Side-chain preferences of an antibody Fv directed at Scheffersomyces Phhb

The site on the Phhb protein from Scheffersomyces poses a mixed chemical problem. Its helices and loops set leucines among many charged side chains, so a binder must cover nonpolar patches without stranding the charges beside them. All structures and outcomes here are computed predictions, and none has been tested by experiment.

Target sequence: MSKLLGSKVVLEQLKVINSLGKTNRWSLQPLATNNGSSYLTAKYQLKTFKTTWKFLNEVAKTADELRHHPTIETTYNKIDIKLTTHDEENHVTELDLELAKAIEEIYTTKFDKSAS

Starting Fv: VH: EVQLVESGAEVKKPGASVKVSCKASGYDFLFALIHWVRQAPGQRLEWMGWILPRRGSTKYSQKFQDRVTITRDTSASTAYMELSSLRSEDTAIYYCARQLLLPPTSPEDLDKNDYYYWGQGTLVTVSS VL: QSALTQPASVSGSPGQSITISCTGTSSNIGGYTPISWFQQHPGKAPKLMLYDASKRASGVSSRFSGSKSGNTASLTISGLQAEDEADYYCSSGWILRPLVFGGGTKLTVL

Co-folded model of the target and the binder:
């Protein structure tokens, strides 16, 4: 029995996640399918390439501990993150939300110098 | 209805190992944490670690990481905690507790699953 | 690993209200980490009373309420009854953080 989340629950949790920072960077996006598949997505921009990879290494460590992994695209200091559970036909699950929350917390507590 | 049924009481000698089981029913075993928490007589609750059964991922307390192993059998909806190199101070009740990954947001969700549900506890006595 | 601080004991008379505090840090109680409260009678497993700081678990009397301010979570029991005499534990944790328990508070109903 798989645990699939309704969009109302996902959106309520995204409000909590987005409240950790100054921006509403995390959003729910549909995939172009007829089964309701979707993903969580956020964009981050750091100051330098070196700082970008320090952040990505923290994300990787967290994902490895959960054994649940994001899709990450990065160019220089820009990062696009997508989260979905492909074992659940690319639907968002609690694991995606927990990882998104952890990623946002890592950013806001360790990497966002403007949060003061 | 959620149930967590732990294995029976154990009496062990110092230096032995013990493996306690926790059989779950009434919820999606794959998408909730199973914590192991112990309580020595008259003492506070002490977290040992958790497992997320879906992937078998675990996290251990620093105090226990060298002696505890938490595993699961997804086909039997059962989690296990094994504590090795037992000492007399390991005499305690060992609980499993299921935690949902997300806190319920509405009362309707509560009618089916509370955020935490505890097993009945397993007394492990370590004596020479 | 931050410990959560609770008073060792609290007492009250039937019908009174009492409050049990749970103090931590900005990284646990003061953050977005879920806070739970458990009741434990002698010889019994803990029972969830409150979760996410203020939400009551299934079947828990409205006499039990919770709040959080800064780095302190509070459990309040109004209309104190004899059966409320128990140990009470706060906890803080989520999947990617260790679960931390307070030291427990023994509630005595006089």
């Amino acid at each position: 029995m798989s645990k699939l989340l309704g969009s109302k629950v996902v959106l309520e949790q995204l409000k909590v996640i987005n409240s950790l920072g100054k921006t509403n960077r995390w959003s729910l996006q549909p995939l172009a399918t007829n089964n309701g598949s979707s993903y969580l997505t956020a964009k981050y921009q750091l100051k330098t390439f070196k700082t970008t990879w320090k952040f990505l290494n923290e994300v990787a460590k967290t994902a490895d501990e959960l054994r649940h992994h994001p899709t990450i695209e990065t160019t220089y200091n820009k990062i696009d993150i997508k989260l979905t559970t492909h074992d659940e036909e690319n639907h968002v699950t609690e694991l995606d939300l927990e990882l998104a929350k952890a990623i946002e917390e890592i950013y806001t507590t360790k990497f966002d110098k403007s949060a003061s | 209805e959620v149930q967590l049924v732990e294995s029976g009481a154990e009496v062990k000698k110092p230096g032995a190992s013990v493996k306690v089981s926790c059989k779950a029913s009434g919820y999606d075993f794959l998408f909730a944490l199973i914590h192991w928490v112990r309580q020595a007589p008259g003492q506070r609750l002490e977290w040992m670690g958790w497992i997320l059964p879906r992937r078998g991922s675990t996290k251990y307390s620093q105090k226990f990481q060298d002696r505890v192993t938490i595993t699961r059998d997804t086909s039997a909806s059962t989690a296990y905690m094994e504590l090795s190199s037992l000492r007399s101070e390991d005499t305690a009740i060992y609980y499993c507790a299921r935690q949902l990954l997300l806190p319920p947001t509405s009362p309707e969700d509560l009618d089916k699953n509370d955020y935490y549900y505890w097993g009945q506890g397993t007394l492990v006595t370590v004596s020479s | 690993q931050s410990a959560l601080t609770q008073p060792a004991s609290v007492s009250g008379s039937p019908g009174q209200s009492i409050t049990i505090s749970c103090t931590g840090t900005s990284s646990n109680i003061g953050g977005y980490t879920p806070i739970s409260w458990f009741q434990q009678h002698p010889g019994k497993a803990p029972k969830l009373m409150l979760y996410d700081a203020s939400k009551r678990a299934s079947g828990v009397s409205s006499r039990f309420s919770g709040s959080k301010s800064g780095n302190t979570a509070s459990l309040t029991i109004s209309g104190l009854q004899a059966e409320d005499e128990a140990d009470y534990y706060c906890s803080s944790g989520w999947i990617l953080r260790p679960l931390v328990f307070g030291g427990g508070t023994k509630l005595t109903v006089l």

Numbering is sequential along each chain. Binder residues are marked VH or VL, and unmarked residues belong to the target. Each mutant is built from, and compared with, the best design so far, called the baseline.

The first mutant is VH L52F + VH L101S. VH L52 rests against L95, and VH L101 against E94 and L95. It scores below the baseline and yields no reliable pose. An enlarged side chain and a shortened one could each spoil the fit around L95.

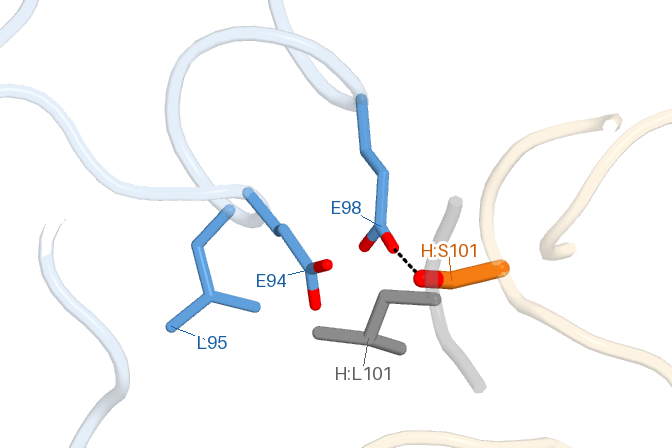
VH L101S near E94, L95 and E98, with the old side chain gray, the new one orange and target residues blue. Here and below, any dashes link polar atoms that lie close in one sampled model; only those that persist from model to model count as bonds in the text.

VH F31H + VH P107S replaces a phenylalanine lying against K3 and T93 and a proline with no lasting target contact. This mutant ranks higher and becomes the baseline. VH H31 only grazes S2, K3 and E94, and VH S107 makes no stable contact. Histidine may suit these polar surroundings, but the contacts do not explain the gain.

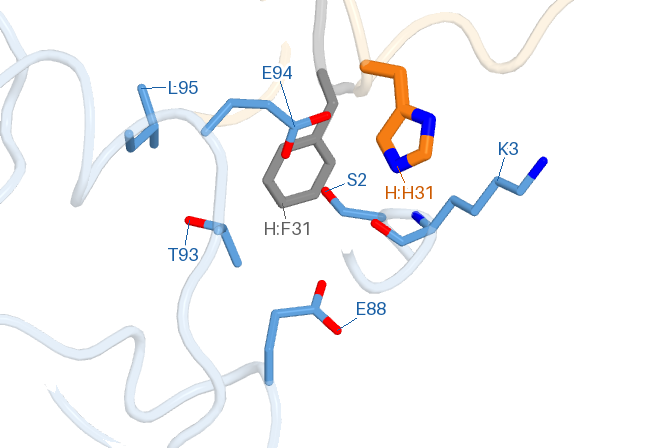
VH F31H near S2, K3, T93 and E94.

In VH L30W + VL I95K, the leucine has no regular partner, while the isoleucine packs against L66 and E98. The mutant scores far below the baseline, and its placement is uncertain. Lysine may bring charge to a spot that needs nonpolar cover, although the bulky tryptophan could also be responsible.

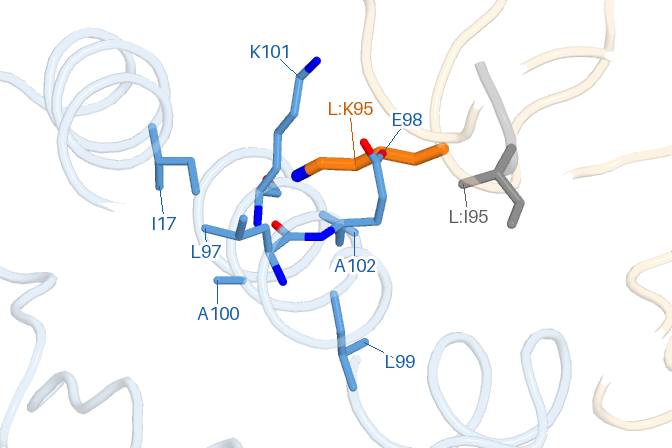
VL I95K overlaid on the baseline pose, near L97, E98 and K101.

VH H31V + VH L101Y alters the histidine brushing S2, K3 and E94 and the leucine on E94 and L95. It ranks far lower, without a dependable model of the complex. Tyrosine may not fit the leucine's space, and valine offers no polar group.

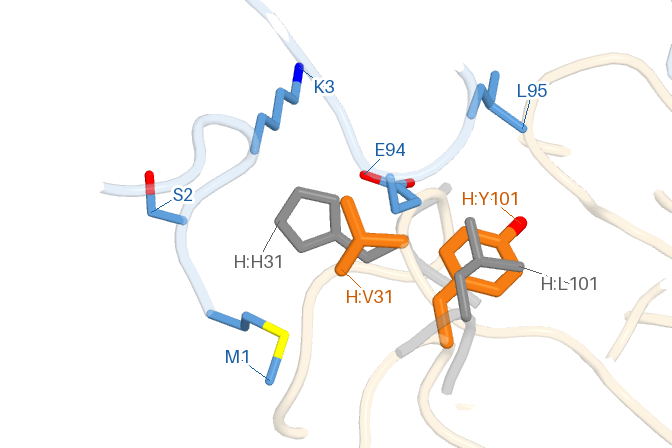
VH H31V + VH L101Y near K3, E94 and L95.

VH G56I + VH L101D changes the same leucine and a glycine that skims R67. The result falls far below the baseline, with no clear binding mode. Aspartate would face the like charge of E94, and isoleucine could strain a loop built around glycine.

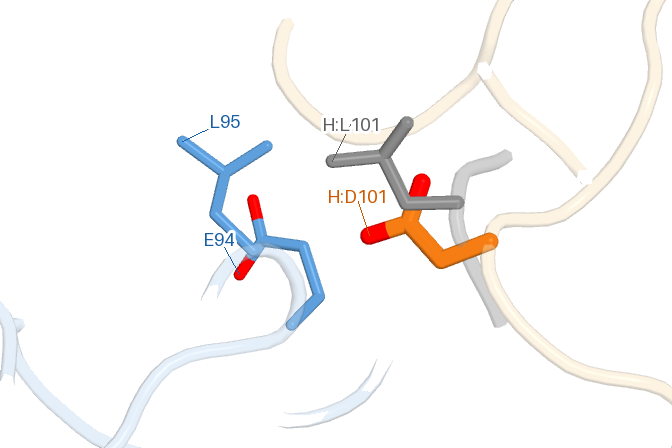
VH L101D near E94 and L95.

VH D28I + VH L52Y replaces an aspartate now in slight contact with S2 and the leucine on L95. This pair ranks far lower and cannot be placed with confidence. Both aromatics tried at VH 52 accompany losses, which suggests limited room, though neither is tested alone.

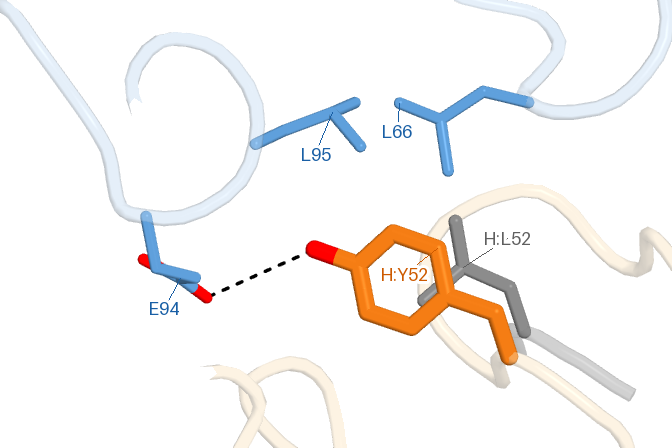
VH L52Y near L66, E94 and L95.

VH R55M + VL L96F involves an arginine that forms a salt bridge with D87, hydrogen bonds to H68 and the R67 backbone, and packs on R67 and L95. VL L96 lies against T62 and L66. The mutant scores far below the baseline, and no trustworthy pose emerges. Methionine can mimic arginine's aliphatic stem but not its charged tip, so the polar network is probably lost.

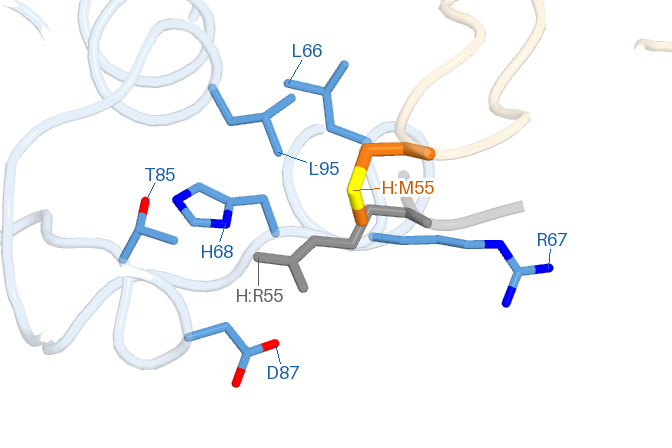
VH R55M near R67, H68, D87 and L95.

In VH L30F + VL R97L, the leucine lacks a consistent contact and the arginine pairs with E105. The design ranks far lower, its position on the target unresolved. Loss of the salt bridge is one plausible cause, and another large ring at VH 30 is a second.

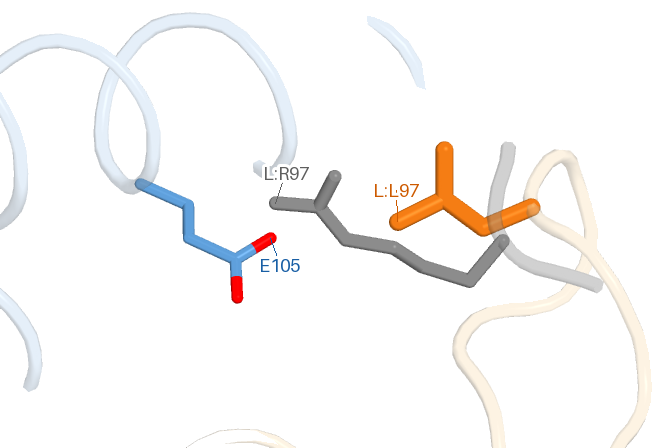
VL R97L overlaid on the baseline pose, near E105.

VH L101F + VL R97A removes that arginine and the leucine covering E94 and L95. It scores far below the baseline, again without a credible pose. Small, acidic and aromatic replacements of VH L101 all appear in weaker designs, hinting that leucine's shape matters, but each comes with another swap.

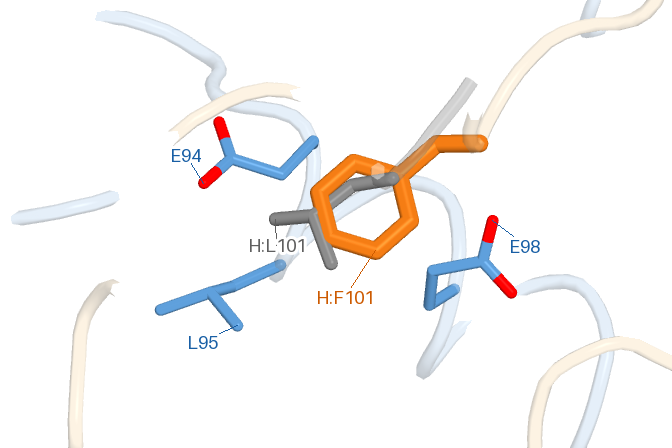
VH L101F near E94, L95 and E98.

VH R55Y + VL I95F exchanges the arginine bound to R67, H68 and D87 and the isoleucine on L66 and E98. The mutant ranks far lower and has no well-defined placement. Tyrosine, like methionine, cannot balance the charge of D87, and VL 95 may favor a compact aliphatic group over either a ring or a lysine.

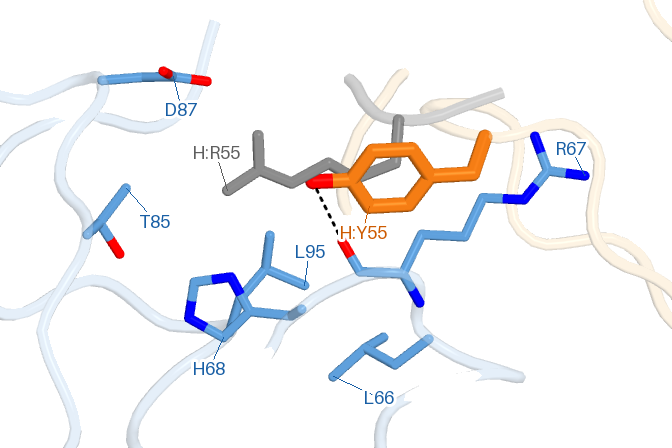
VH R55Y near R67, H68 and D87.

VH H31N + VH R54K changes the histidine near S2, K3 and E94 and an arginine that, in this baseline, rests on L95. The mutant ranks about level and is not kept. VH N31 grazes S2, and VH K54 forms a salt bridge with E88. Both swaps preserve polar character, which may explain the tolerance.

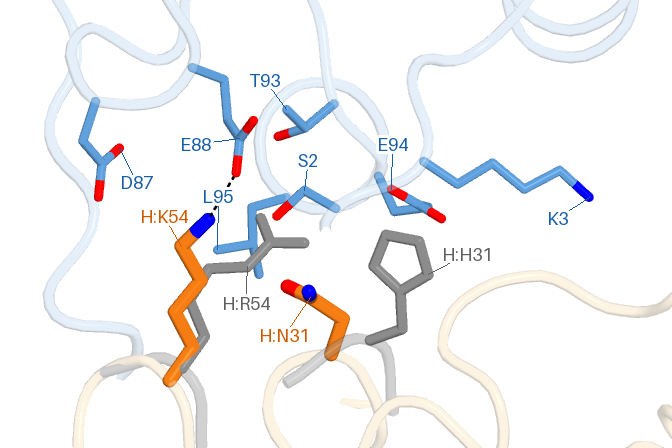
VH H31N + VH R54K near S2, E88 and L95.

VH R54S + VL Y32L replaces the same arginine and a tyrosine lying on L20. It scores about even, so the baseline stays. VH S54 has no persistent contact and VH R55 stops packing on R67, while VL L32 reaches V16, L20 and K101. Either VH R54 contributes little, or the wider VL contact offsets its loss.

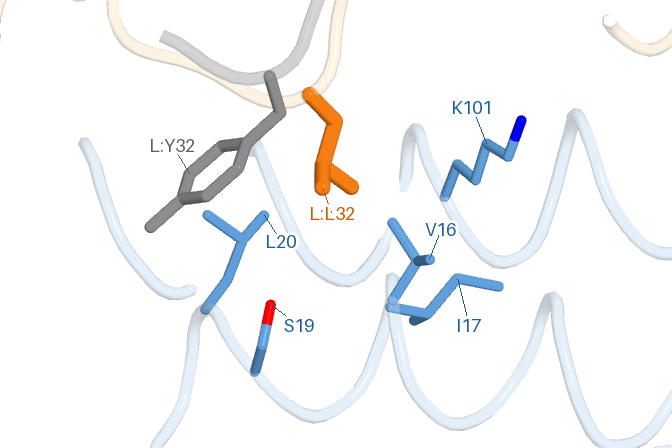
VL Y32L near V16, L20 and K101.

VH L30P + VL P34L alters a leucine with no fixed partner and a proline at the edge of K101. The ranking is essentially unchanged, and neither swap is kept. The new side chains do not engage the target, although VH G56 gains a backbone hydrogen bond to R67. Both positions appear peripheral.

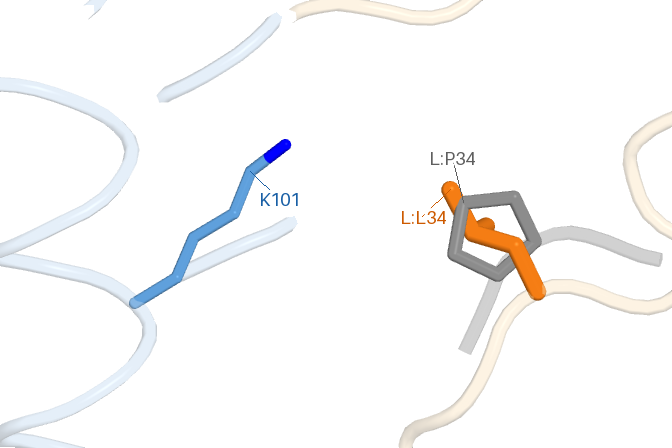
VL P34L near K101.

In VH K59N + VH L102Y, the lysine pairs with E65 and the leucine nestles against Q13, E94 and L97. The mutant scores far below the baseline, with its pose in doubt. Asparagine gives up the charge and tyrosine may crowd the leucine's niche, but the two effects cannot be separated.

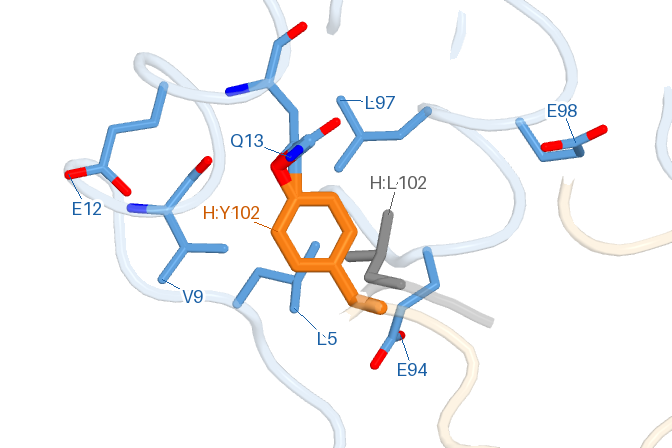
VH L102Y near Q13, E94 and L97.

VL Y32W + VL W94R replaces the tyrosine on L20 and a tryptophan lying across E98, K101 and A102. It ranks higher and is carried forward. VL W32 covers V16, I17 and L20, and VL R94 forms salt bridges with E98 and E105. VL R97 also reaches E98 and VL L96 meets L95, while VH R55 and VH S57 lose contacts with R67. Broader nonpolar cover and better charge matching probably outweigh those losses.

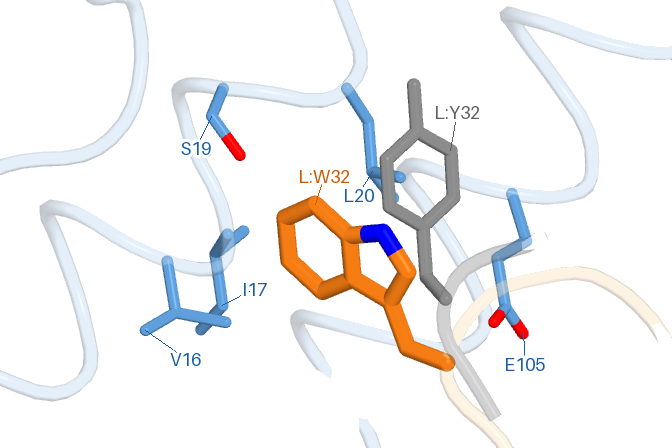
VL Y32W near V16, I17 and L20.

VH S57N + VH P103I changes residues that have no sustained target contact in this baseline. The mutant scores above the baseline and replaces it. VH N57 hydrogen bonds to the E65 backbone and packs on R67, and the VH I103 backbone bonds to Q13. VH T105 gains a hydrogen bond to E12, VH R54 meets L95 and VL W32 meets G21, while some VL contacts with E98 and L95 lapse. Asparagine's longer reach and a backbone freed from proline may both help.

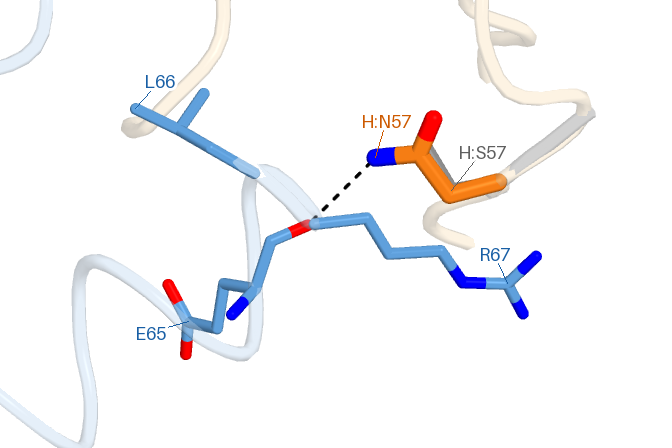
VH S57N near E65, L66 and R67, with the old binder overlaid on the new pose.

VH L52R + VH G56D replaces the leucine on L95 and the glycine beside R67. It ranks far lower. VH R52 only brushes L95, and VH D56 finds no partner. VL R97 gains a salt bridge with E65, but the VH D28 bond to K3, the VL R94 bridge to E98 and VL I95 packing on L66 disappear. Arginine, like the aromatics, may fit poorly against L95, and any side chain at VH 56 may disturb the loop.

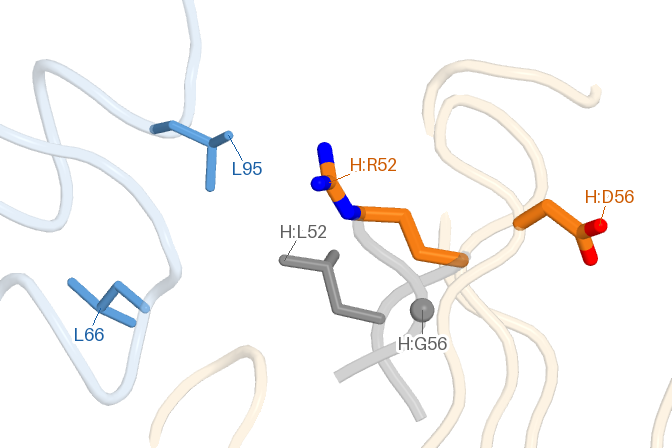
VH L52R + VH G56D near L66 and L95.

The best design combines VH F31H + VH S57N + VH P103I + VH P107S with VL Y32W + VL W94R. It ranks far higher than the start, and its predicted interface is moderately confident.

Final Fv: VH: EVQLVESGAEVKKPGASVKVSCKASGYDFLHALIHWVRQAPGQRLEWMGWILPRRGNTKYSQKFQDRVTITRDTSASTAYMELSSLRSEDTAIYYCARQLLLIPTSSEDLDKNDYYYWGQGTLVTVSS VL: QSALTQPASVSGSPGQSITISCTGTSSNIGGWTPISWFQQHPGKAPKLMLYDASKRASGVSSRFSGSKSGNTASLTISGLQAEDEADYYCSSGRILRPLVFGGGTKLTVL

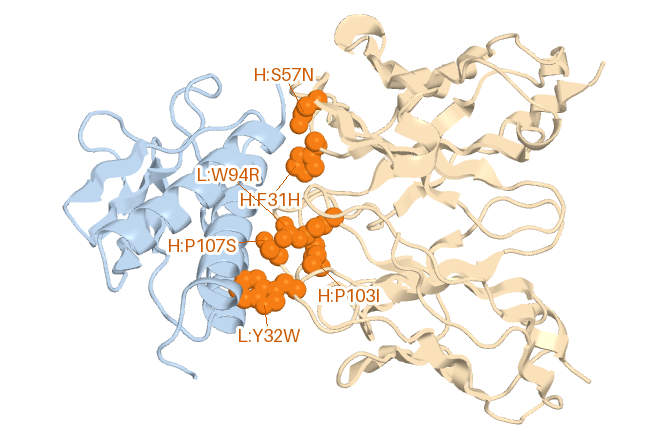
The final complex, with the target pale blue, the binder pale orange and side chains that differ from the start as orange spheres.

The predictions favor compact aliphatic side chains on the target's leucines and their neighbors: VH L52 on L95, VH L101 and VH L102 around E94 and L97, and VL I95 and VL L96 on L66. Arginine suits the acidic groups, with VH R55 at D87, VL R94 at E98 and E105, and VL R97 at E105. The best model also uses tryptophan at VL 32 over L20, histidine at VH 31 against E94, asparagine at VH 57 against the E65 backbone, and a non-proline at VH 103 beside Q13. VH 54 appears more tolerant.

The modelled outcomes argue against rings or charges at the aliphatic positions, against neutralizing VH R55 or VL R97, and against large rings at VH 30 or replacing VH G56. Because every swap is tested in a pair, these preferences remain inferences for any single residue.